Designing a minibinder against phosphopantetheine adenylyltransferase

The site on phosphopantetheine adenylyltransferase, an enzyme of coenzyme A biosynthesis, posed a problem of mixed chemistry. Aromatic and aliphatic side chains on a helix lay beside arginines, carboxylates and polar loops. A binder had to cover the nonpolar surface while finding partners for the polar groups it took out of water. All structures and binding effects described here were computed, and none was measured.

Target sequence: MKHLAIYPGSFDPLTKGHLDILQRSLGLFDKVIIAIAVNSNKSTLFSIEERLGFIREVTKGMKGLEIDTFQGLTVDYCNKVGANSIIRGLRAVTDFDYEYAISLMNKKLAPNVETVFLMSSGEYSFISSTIVKEVARHGRDVSNQVPEIVSKALLKKLSQ

Starting binder sequence: MTLEEFAKKVLEKFFEYPGVKLSDKEPIIEPYEEDGKTYVDYSKDGFTVTAVQDKNGKLLYATIFRDDYEDNVPSAAMKPND

Folding the sequences together gives this model.
């Protein structure tokens, strides 16, 4: 029996908080697909290719992991790849009431797909990609919150 | 039903879940086209529903996002035959 989970997100950029959740998930599932949700008119700081590059570099050598992108509904992607679980991280910025309502709507659309919430470690629970970008825009060091490749990319993109 | 009416229905259905009541404020409605599909962003009360139809006017799906929430993914949605 295979337990395949999707870990979806914007990952703009990938943070140590995202990595914490990903690593915890690899201990629970036979395979995890970390998947950039490509949707719409939401502006992003980093291109799809840049975000894929960050994920590939940081996860090099991790077993049971695949990297993908998708458009459209997460549950439709789950059905396409045969995943039965959606991983969501619980951390300080999480709106759990919203996430719970979303999980119920997704369950109605795809009854065979479960939403699994993984609690971040205390060390990483306050990391936010939004705050990381804001802090970096003001010239402050974010190296404790993001992988080195991401920290360097932020300096290059936001050095003004 | 129209794309806008679909988006409104999706938002109303979402607010049937606990804890939140829609206001009487008018929504912000922003239509656009991309890759042969028609979209509407229907924004109200800190949420945006994006509803999608094909070039023939067939409703495809809608997603709902919490505005300014970094962990949004298109994981909550309706299809027109709910």
């Amino acid at each position: 029996m295979k337990h395949l989970a999707i870990y979806p997100g914007s990952f703009d950029p990938l943070t140590k908080g995202h990595l914490d959740i990903l690593q915890r998930s690899l201990g629970l599932f036979d395979k995890v697909i970390i998947a950039i949700a490509v949707n719409s008119n939401k502006s992003t700081l980093f291109s799809i290719e840049e975000r894929l590059g960050f994920i590939r570099e940081v996860t090099k050598g991790m077993k049971g992991l695949e990297i993908d992108t998708f458009q459209g509904l997460t549950v439709d992607y789950c059905n396409k790849v045969g995943a039965n679980s959606i991983i969501r991280g619980l951390r300080a910025v999480t709106d759990f009431d919203y996430e719970y309502a979303i999980s119920l709507m997704n369950k109605k659309l795809a009854p065979n797909v479960e939403t699994v919430f993984l609690m971040s470690s205390g060390e990483y629970s306050f990391i936010s990609s939004t705050i990381v970008k804001e802090v970096a825009r003001h010239g402050r060091d974010v190296s404790n919150q993001v992988p080195e490749i991401v920290s360097k990319a932020l300096l290059k993109k936001l050095s003004q | 039903m129209t794309l806008e009416e679909f988006a409104k229905k999706v938002l109303e259905k979402f607010f049937e879940y606990p804890g939140v009541k829609l206001s009487d404020k008018e929504p912000i409605i922003e239509p656009y086209e991309e890759d042969g599909k028609t979209y509407v962003d229907y924004s109200k009360d800190g949420f945006t529903v994006t509803a999608v139809q094909d070039k023939n006017g067939k409703l495809l799906y809608a997603t709902i996002f919490r505005d300014d929430y970094e962990d949004n993914v298109p994981s909550a949605a309706m299809k027109p035959n709910d």

The 82-residue binder met the target with its first helix, its sheet and a long terminal loop. Each candidate was made from the best design so far, called the baseline, and compared with it.

1. The first candidate carried F14W+Y69M. Phe14, on the binder's helix, lay against target Tyr98, Ala101, Ile102 and Met105, while Tyr69, in the loop, hydrogen-bonded to target Glu99 and the backbone of Asp95. The pair compromised predicted affinity and was dropped. Trp14 covered the same residues as before. Met69 stayed against target Asp95 and Tyr98 and gained a backbone hydrogen bond to Lys42, but lost both of the tyrosine's bonds. The missing hydroxyl was a possible cause, although the changes were not separated.

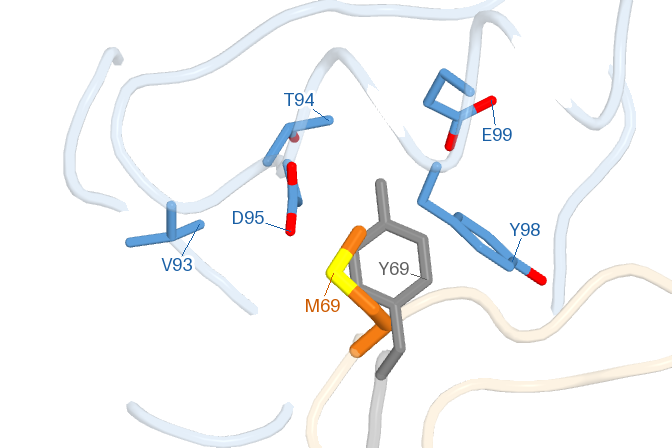
Y69M beside target Asp95, Tyr98 and Glu99, with the old side chain in gray, the new one in orange and target residues in blue. Only one of the repeated predictions is pictured each time, with dashes for its possible hydrogen bonds; a bond that most other predictions lack is treated as absent in the text.

2. In F14L+D71Y, the helix phenylalanine was replaced along with loop residue Asp71, which formed a salt bridge with target Arg91 but sat near Glu99. The modelled interface was plausibly less stable, and the baseline stood. Leu14 only grazed the target helix. Tyr71 lay against target Arg91 and Val93 and bonded to the backbone of Ile127, but neither it nor binder Glu70 now made a salt bridge with Arg91. Lost charge pairing, thinner nonpolar cover or both could have been responsible.

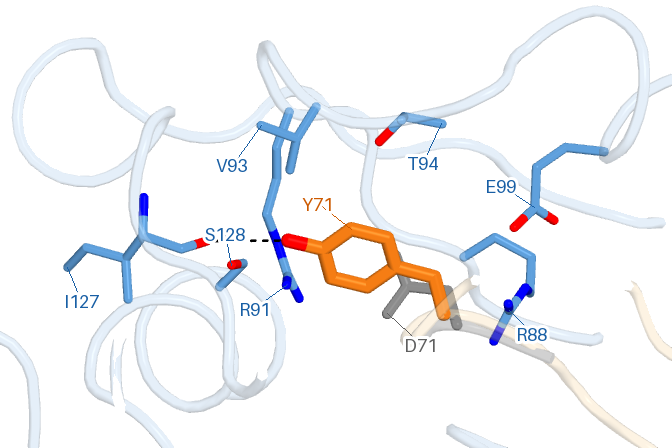
D71Y among target Arg88, Arg91, Val93 and Ile127.

3. A62V+V73F enlarged Ala62, a strand residue at the fringe of target Leu73, and Val73, a loop residue seated against target Pro8, Gly9, Ala37 and Arg88. This variant was predicted to be a weaker binder than the baseline and was set aside. Val62 remained peripheral. Phe73 reached target Thr74 and Ile102 but left Gly9 and Ala37. A rigid ring may have fitted this recess poorly, though a cost from Val62 could not be excluded.

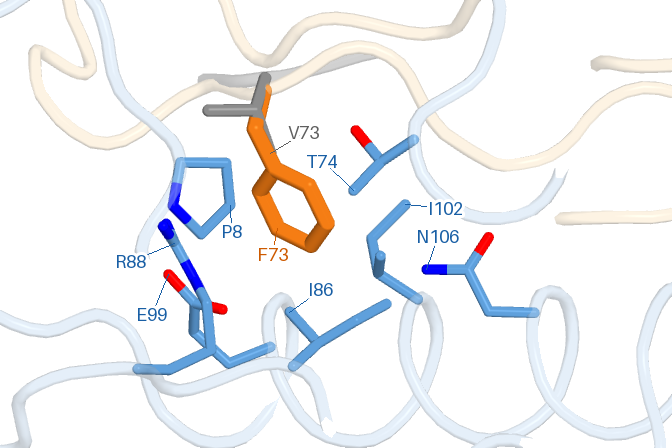
V73F among target Pro8, Thr74, Arg88 and Ile102.

4. Y32W changed a tyrosine on the binder's first strand that rested against target Asn41. Set against the baseline, its computed binding was indistinguishable, and it was not adopted. The indole extended the contact to target Ser40, but covering a little more of a polar loop apparently yielded little.

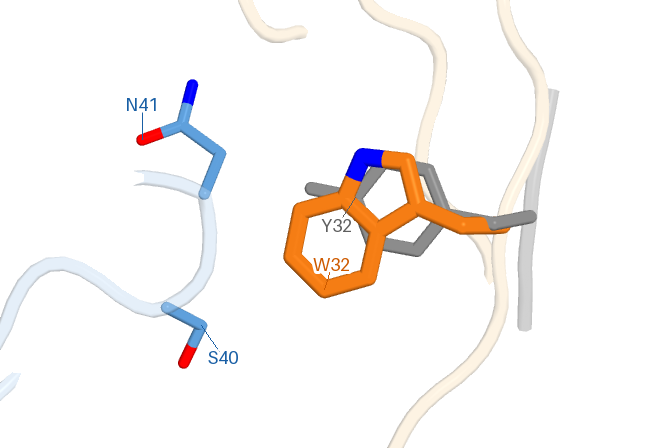
Y32W beside target Ser40 and Asn41.

5. T63Y put an aromatic ring in place of a strand threonine that scarcely reached target Leu73. The change spared predicted affinity without improving it, so Thr63 stayed. Tyr63 made fuller contact with the leucine, while binder Val73 drew away from target Gly9 and Ala37. Gains and losses may have cancelled.

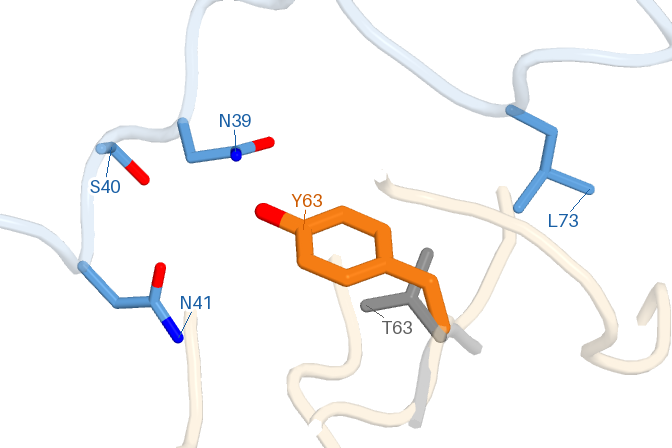
T63Y near target Asn39, Asn41 and Leu73.

6. V73I+K79R combined two conservative changes in the loop. Val73 occupied the recess by target Pro8 and Arg88, and Lys79 touched target Leu73 and paired with Asp76. The modelled interface was plausibly more stable, and this candidate became the baseline. Ile73 kept Pro8 and Arg88 and reached target Ile102, while Arg79 preserved the salt bridge. Binder Ser75 also settled against Ile102, and its side chain bonded to target Asn106. Isoleucine may have filled the recess better than valine without the bulk of phenylalanine, but the gain belonged to the pair.

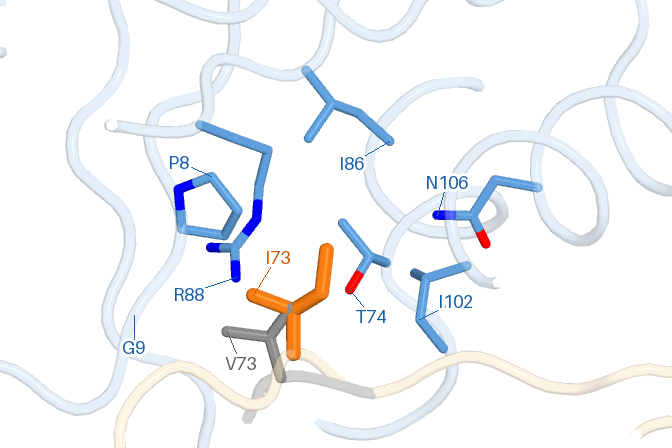
V73I among target Pro8, Arg88, Ile102 and Asn106.

7. The next candidate was F14H+Y32W. In the new baseline, Phe14 touched target Tyr98 and Met105, and Tyr32 only brushed target Ser40 and Asn41. The variant was a stronger predicted binder, and both changes were carried forward. His14 kept the same partners, Trp32 lay more fully against the polar loop, and Arg79 gained a hydrogen bond to the backbone of target Leu109. The earlier neutrality of Y32W pointed toward the histidine, but that comparison used another baseline, and the contacts offered no clear explanation.

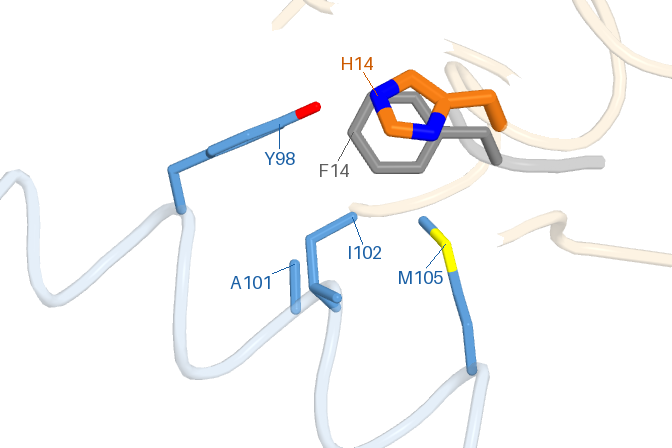
F14H beside target Tyr98, Ala101, Ile102 and Met105.

8. F47K placed a charge on the third strand, where Phe47 lay against target Tyr98. Its computed binding proved far inferior, and it was discarded. Lys47 found no lasting partner on the target, and binder His14 lost Tyr98 as well. The phenylalanine probably supported a cluster of rings around that tyrosine, a role ill suited to a flexible side chain whose charge favors water.

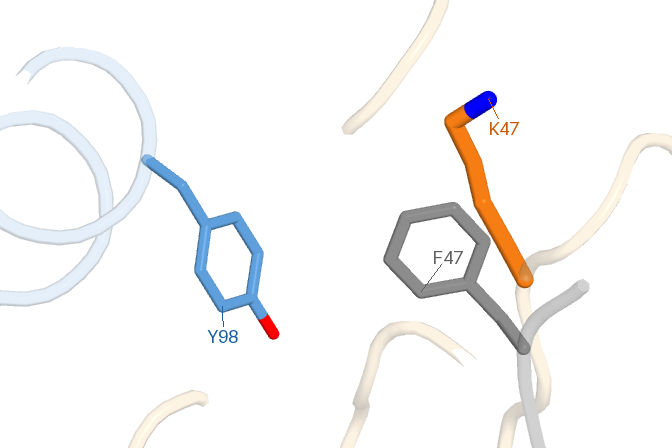
F47K beside target Tyr98.

9. Y69F removed only the hydroxyl of binder Tyr69, which lay against target Tyr98 and hydrogen-bonded to Glu99. The change severely compromised predicted affinity, and the tyrosine was retained. Phe69 still touched both residues, along with target Asp95, but could not donate a hydrogen bond. Covering a carboxylate without giving it a partner is costly, an explanation that also fitted the loss seen with Met69.

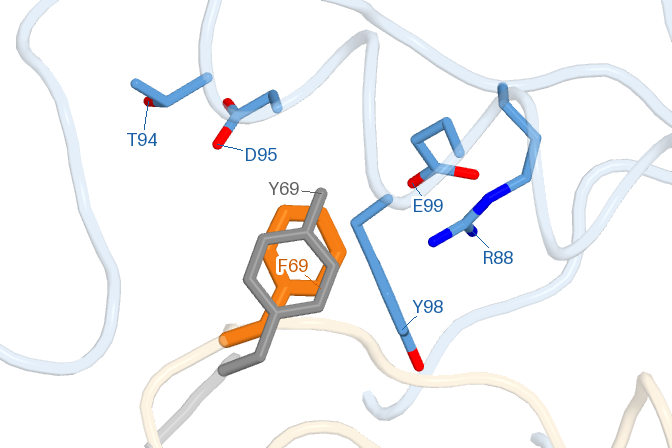
Y69F beside target Asp95, Tyr98 and Glu99.

10. W32Y+I73V restored two starting residues, replacing the tryptophan against target Ser40 and Asn41 and the isoleucine against target Pro8, Arg88 and Ile102. The modelled interface was plausibly much less stable, so the baseline held. Tyr32 hydrogen-bonded to Asn41 and Val73 regained target Ala37, but binder residues 73 and 75 both lost Ile102. Together with candidates 4 and 6, this suggested that the isoleucine mattered, although it was never tested alone.

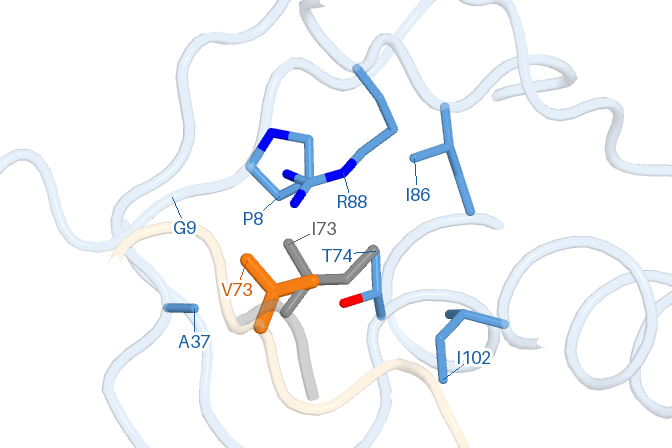
I73V among target Pro8, Ala37, Arg88 and Ile102.

11. P74Q replaced a loop proline that touched target Ala37 and Phe70 and whose backbone hydrogen-bonded to target Thr74. The variant was expected to bind more weakly than the baseline and was not kept. Gln74 preserved the bonds to Thr74 and added others to the backbone of target Val38 and Gly72, but lost Phe70. The new bonds, which had to compete with water, apparently did not repay the loss of proline's rigidity and nonpolar contact.

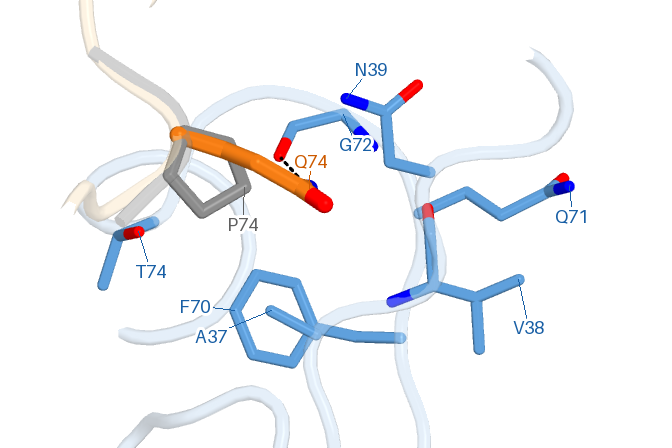
P74Q among target Ala37, Val38, Phe70, Gly72 and Thr74.

12. F65E+S75R introduced two charges. Phe65, on the fourth strand, rested against target Asn39, and Ser75 touched target Ile102 and bonded to Asn106. Computed binding was far inferior to that of the baseline, which was retained. Glu65 hydrogen-bonded to Asn39. Arg75 formed a salt bridge with target Glu99, but came close to the positive charge of Arg88 and gave up Asn106, while binder Ile73 lost Ile102. Crowding and repulsion were likely costs, though the loss of the Phe65 ring could also have contributed.

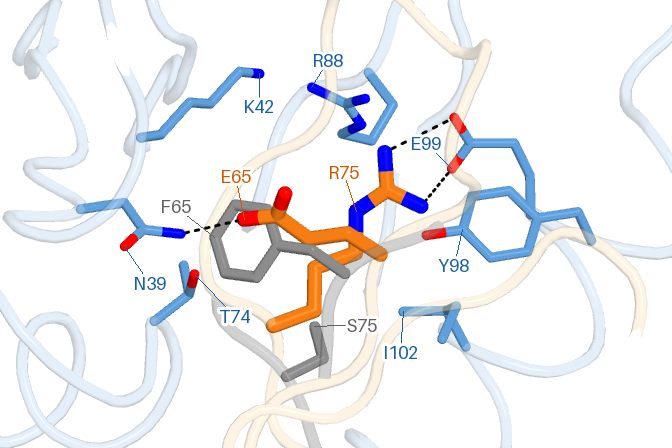
S75R and F65E with target Asn39, Lys42, Arg88, Glu99 and Ile102.

13. A77V added two methyl groups to a loop alanine lying against target Met105. The change sharply compromised predicted affinity, and Ala77 stayed. Val77 still touched the methionine, but binder His14 lost both Met105 and Tyr98. The branched side chain may have needed more room than was available, disturbing the way the binder's helix met the target.

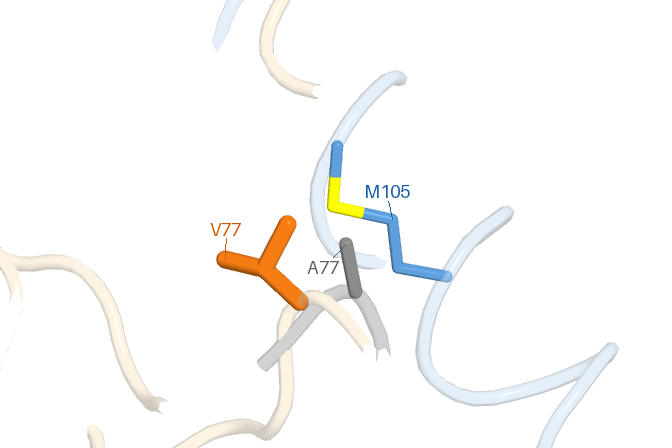
A77V beside target Met105.

14. P18L changed a proline on the binder's helix that made no persistent contact with the target. The modelled interface was plausibly more stable, and the candidate became the baseline. Leu18 reached target Tyr98, and neighboring binder Tyr17 regained target Leu104. The leucine probably extended the nonpolar cover around Tyr98, and removing proline may also have let the helix settle more favorably.

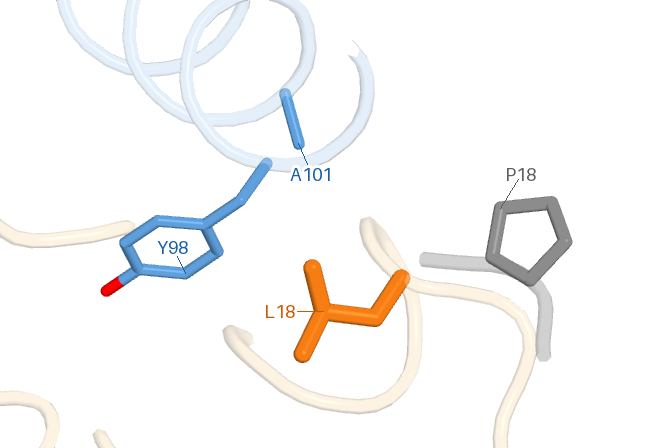
P18L beside target Tyr98 and Ala101.

15. E34V+S75D altered Glu34, a strand residue hydrogen-bonded to target Ser40, and Ser75, which lay against target Ile102. This variant was predicted to be a much weaker binder and was dropped. Val34 made no lasting contact, while Asp75 sat against target Ile102 and Asn106 with no salt bridge. Binder Leu18 also lost Tyr98. A carboxylate beside a nonpolar side chain was a probable liability, but its effect could not be separated from that of the lost bond to Ser40.

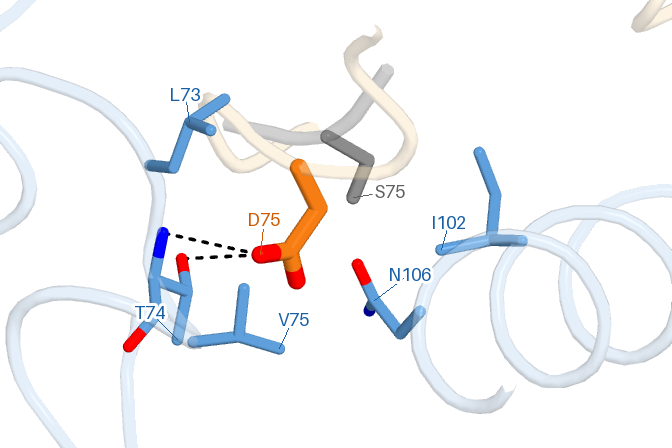
S75D among target Leu73, Thr74, Ile102 and Asn106.

16. S75G removed the side chain of the same serine from beside target Ile102. Set against the baseline, its computed binding was far inferior, and Ser75 was kept. Gly75 hardly reached Ile102 or Asn106, Leu18 left target Tyr98, and Arg79 lost its hold on target Leu109. Glycine probably left a gap and loosened the loop. With the arginine and aspartate results, this suggested a position suited to a small, uncharged side chain.

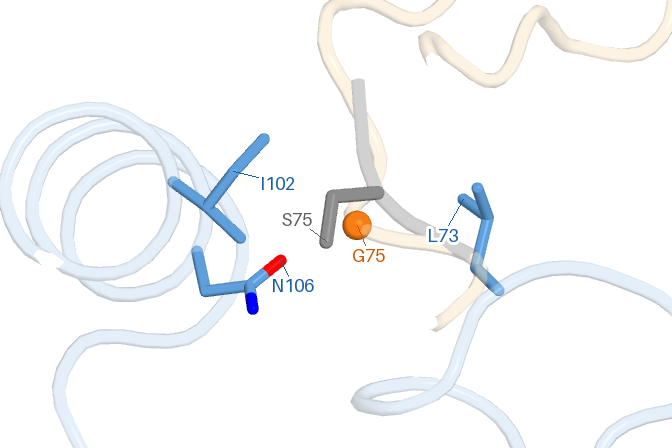
S75G near target Leu73, Ile102 and Asn106.

The best design overall was candidate 14, which differed from the start by F14H+P18L+Y32W+V73I+K79R. It was predicted to bind far better than the starting binder, and its interface was modelled with confidence.

Final binder sequence: MTLEEFAKKVLEKHFEYLGVKLSDKEPIIEPWEEDGKTYVDYSKDGFTVTAVQDKNGKLLYATIFRDDYEDNIPSAAMRPND

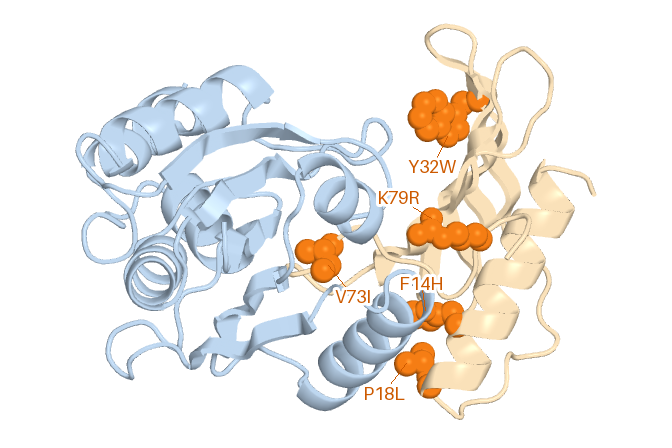
The final complex, with the target in pale blue, the binder in pale orange and the side chains that differ from the start as orange spheres.

The predictions favored a binder that enclosed target Tyr98 and Met105 with rings and aliphatic groups: Phe47 and Leu18 at the tyrosine, Tyr17 and a small Ala77 at the methionine, and His14 at both. At the polar part of the site they favored matched partners, above all the Tyr69 hydroxyl for target Glu99. The best design also kept carboxylates at binder positions 70 and 71 for target Arg91, and Arg79 for target Asp76 and Leu109. Its Trp32 and Glu34 met the target's loop at Ser40 and Asn41, though their separate value remained uncertain.

In the binder's loop, the predictions favored close fit: a medium, branched aliphatic residue at 73 against target Pro8 and Arg88, proline at 74 and serine at 75. They argued against a charge in place of Phe47, a charge or glycine at 75, added bulk at 77, and any trade of the Tyr69 hydroxyl or the Pro74 ring for contacts elsewhere.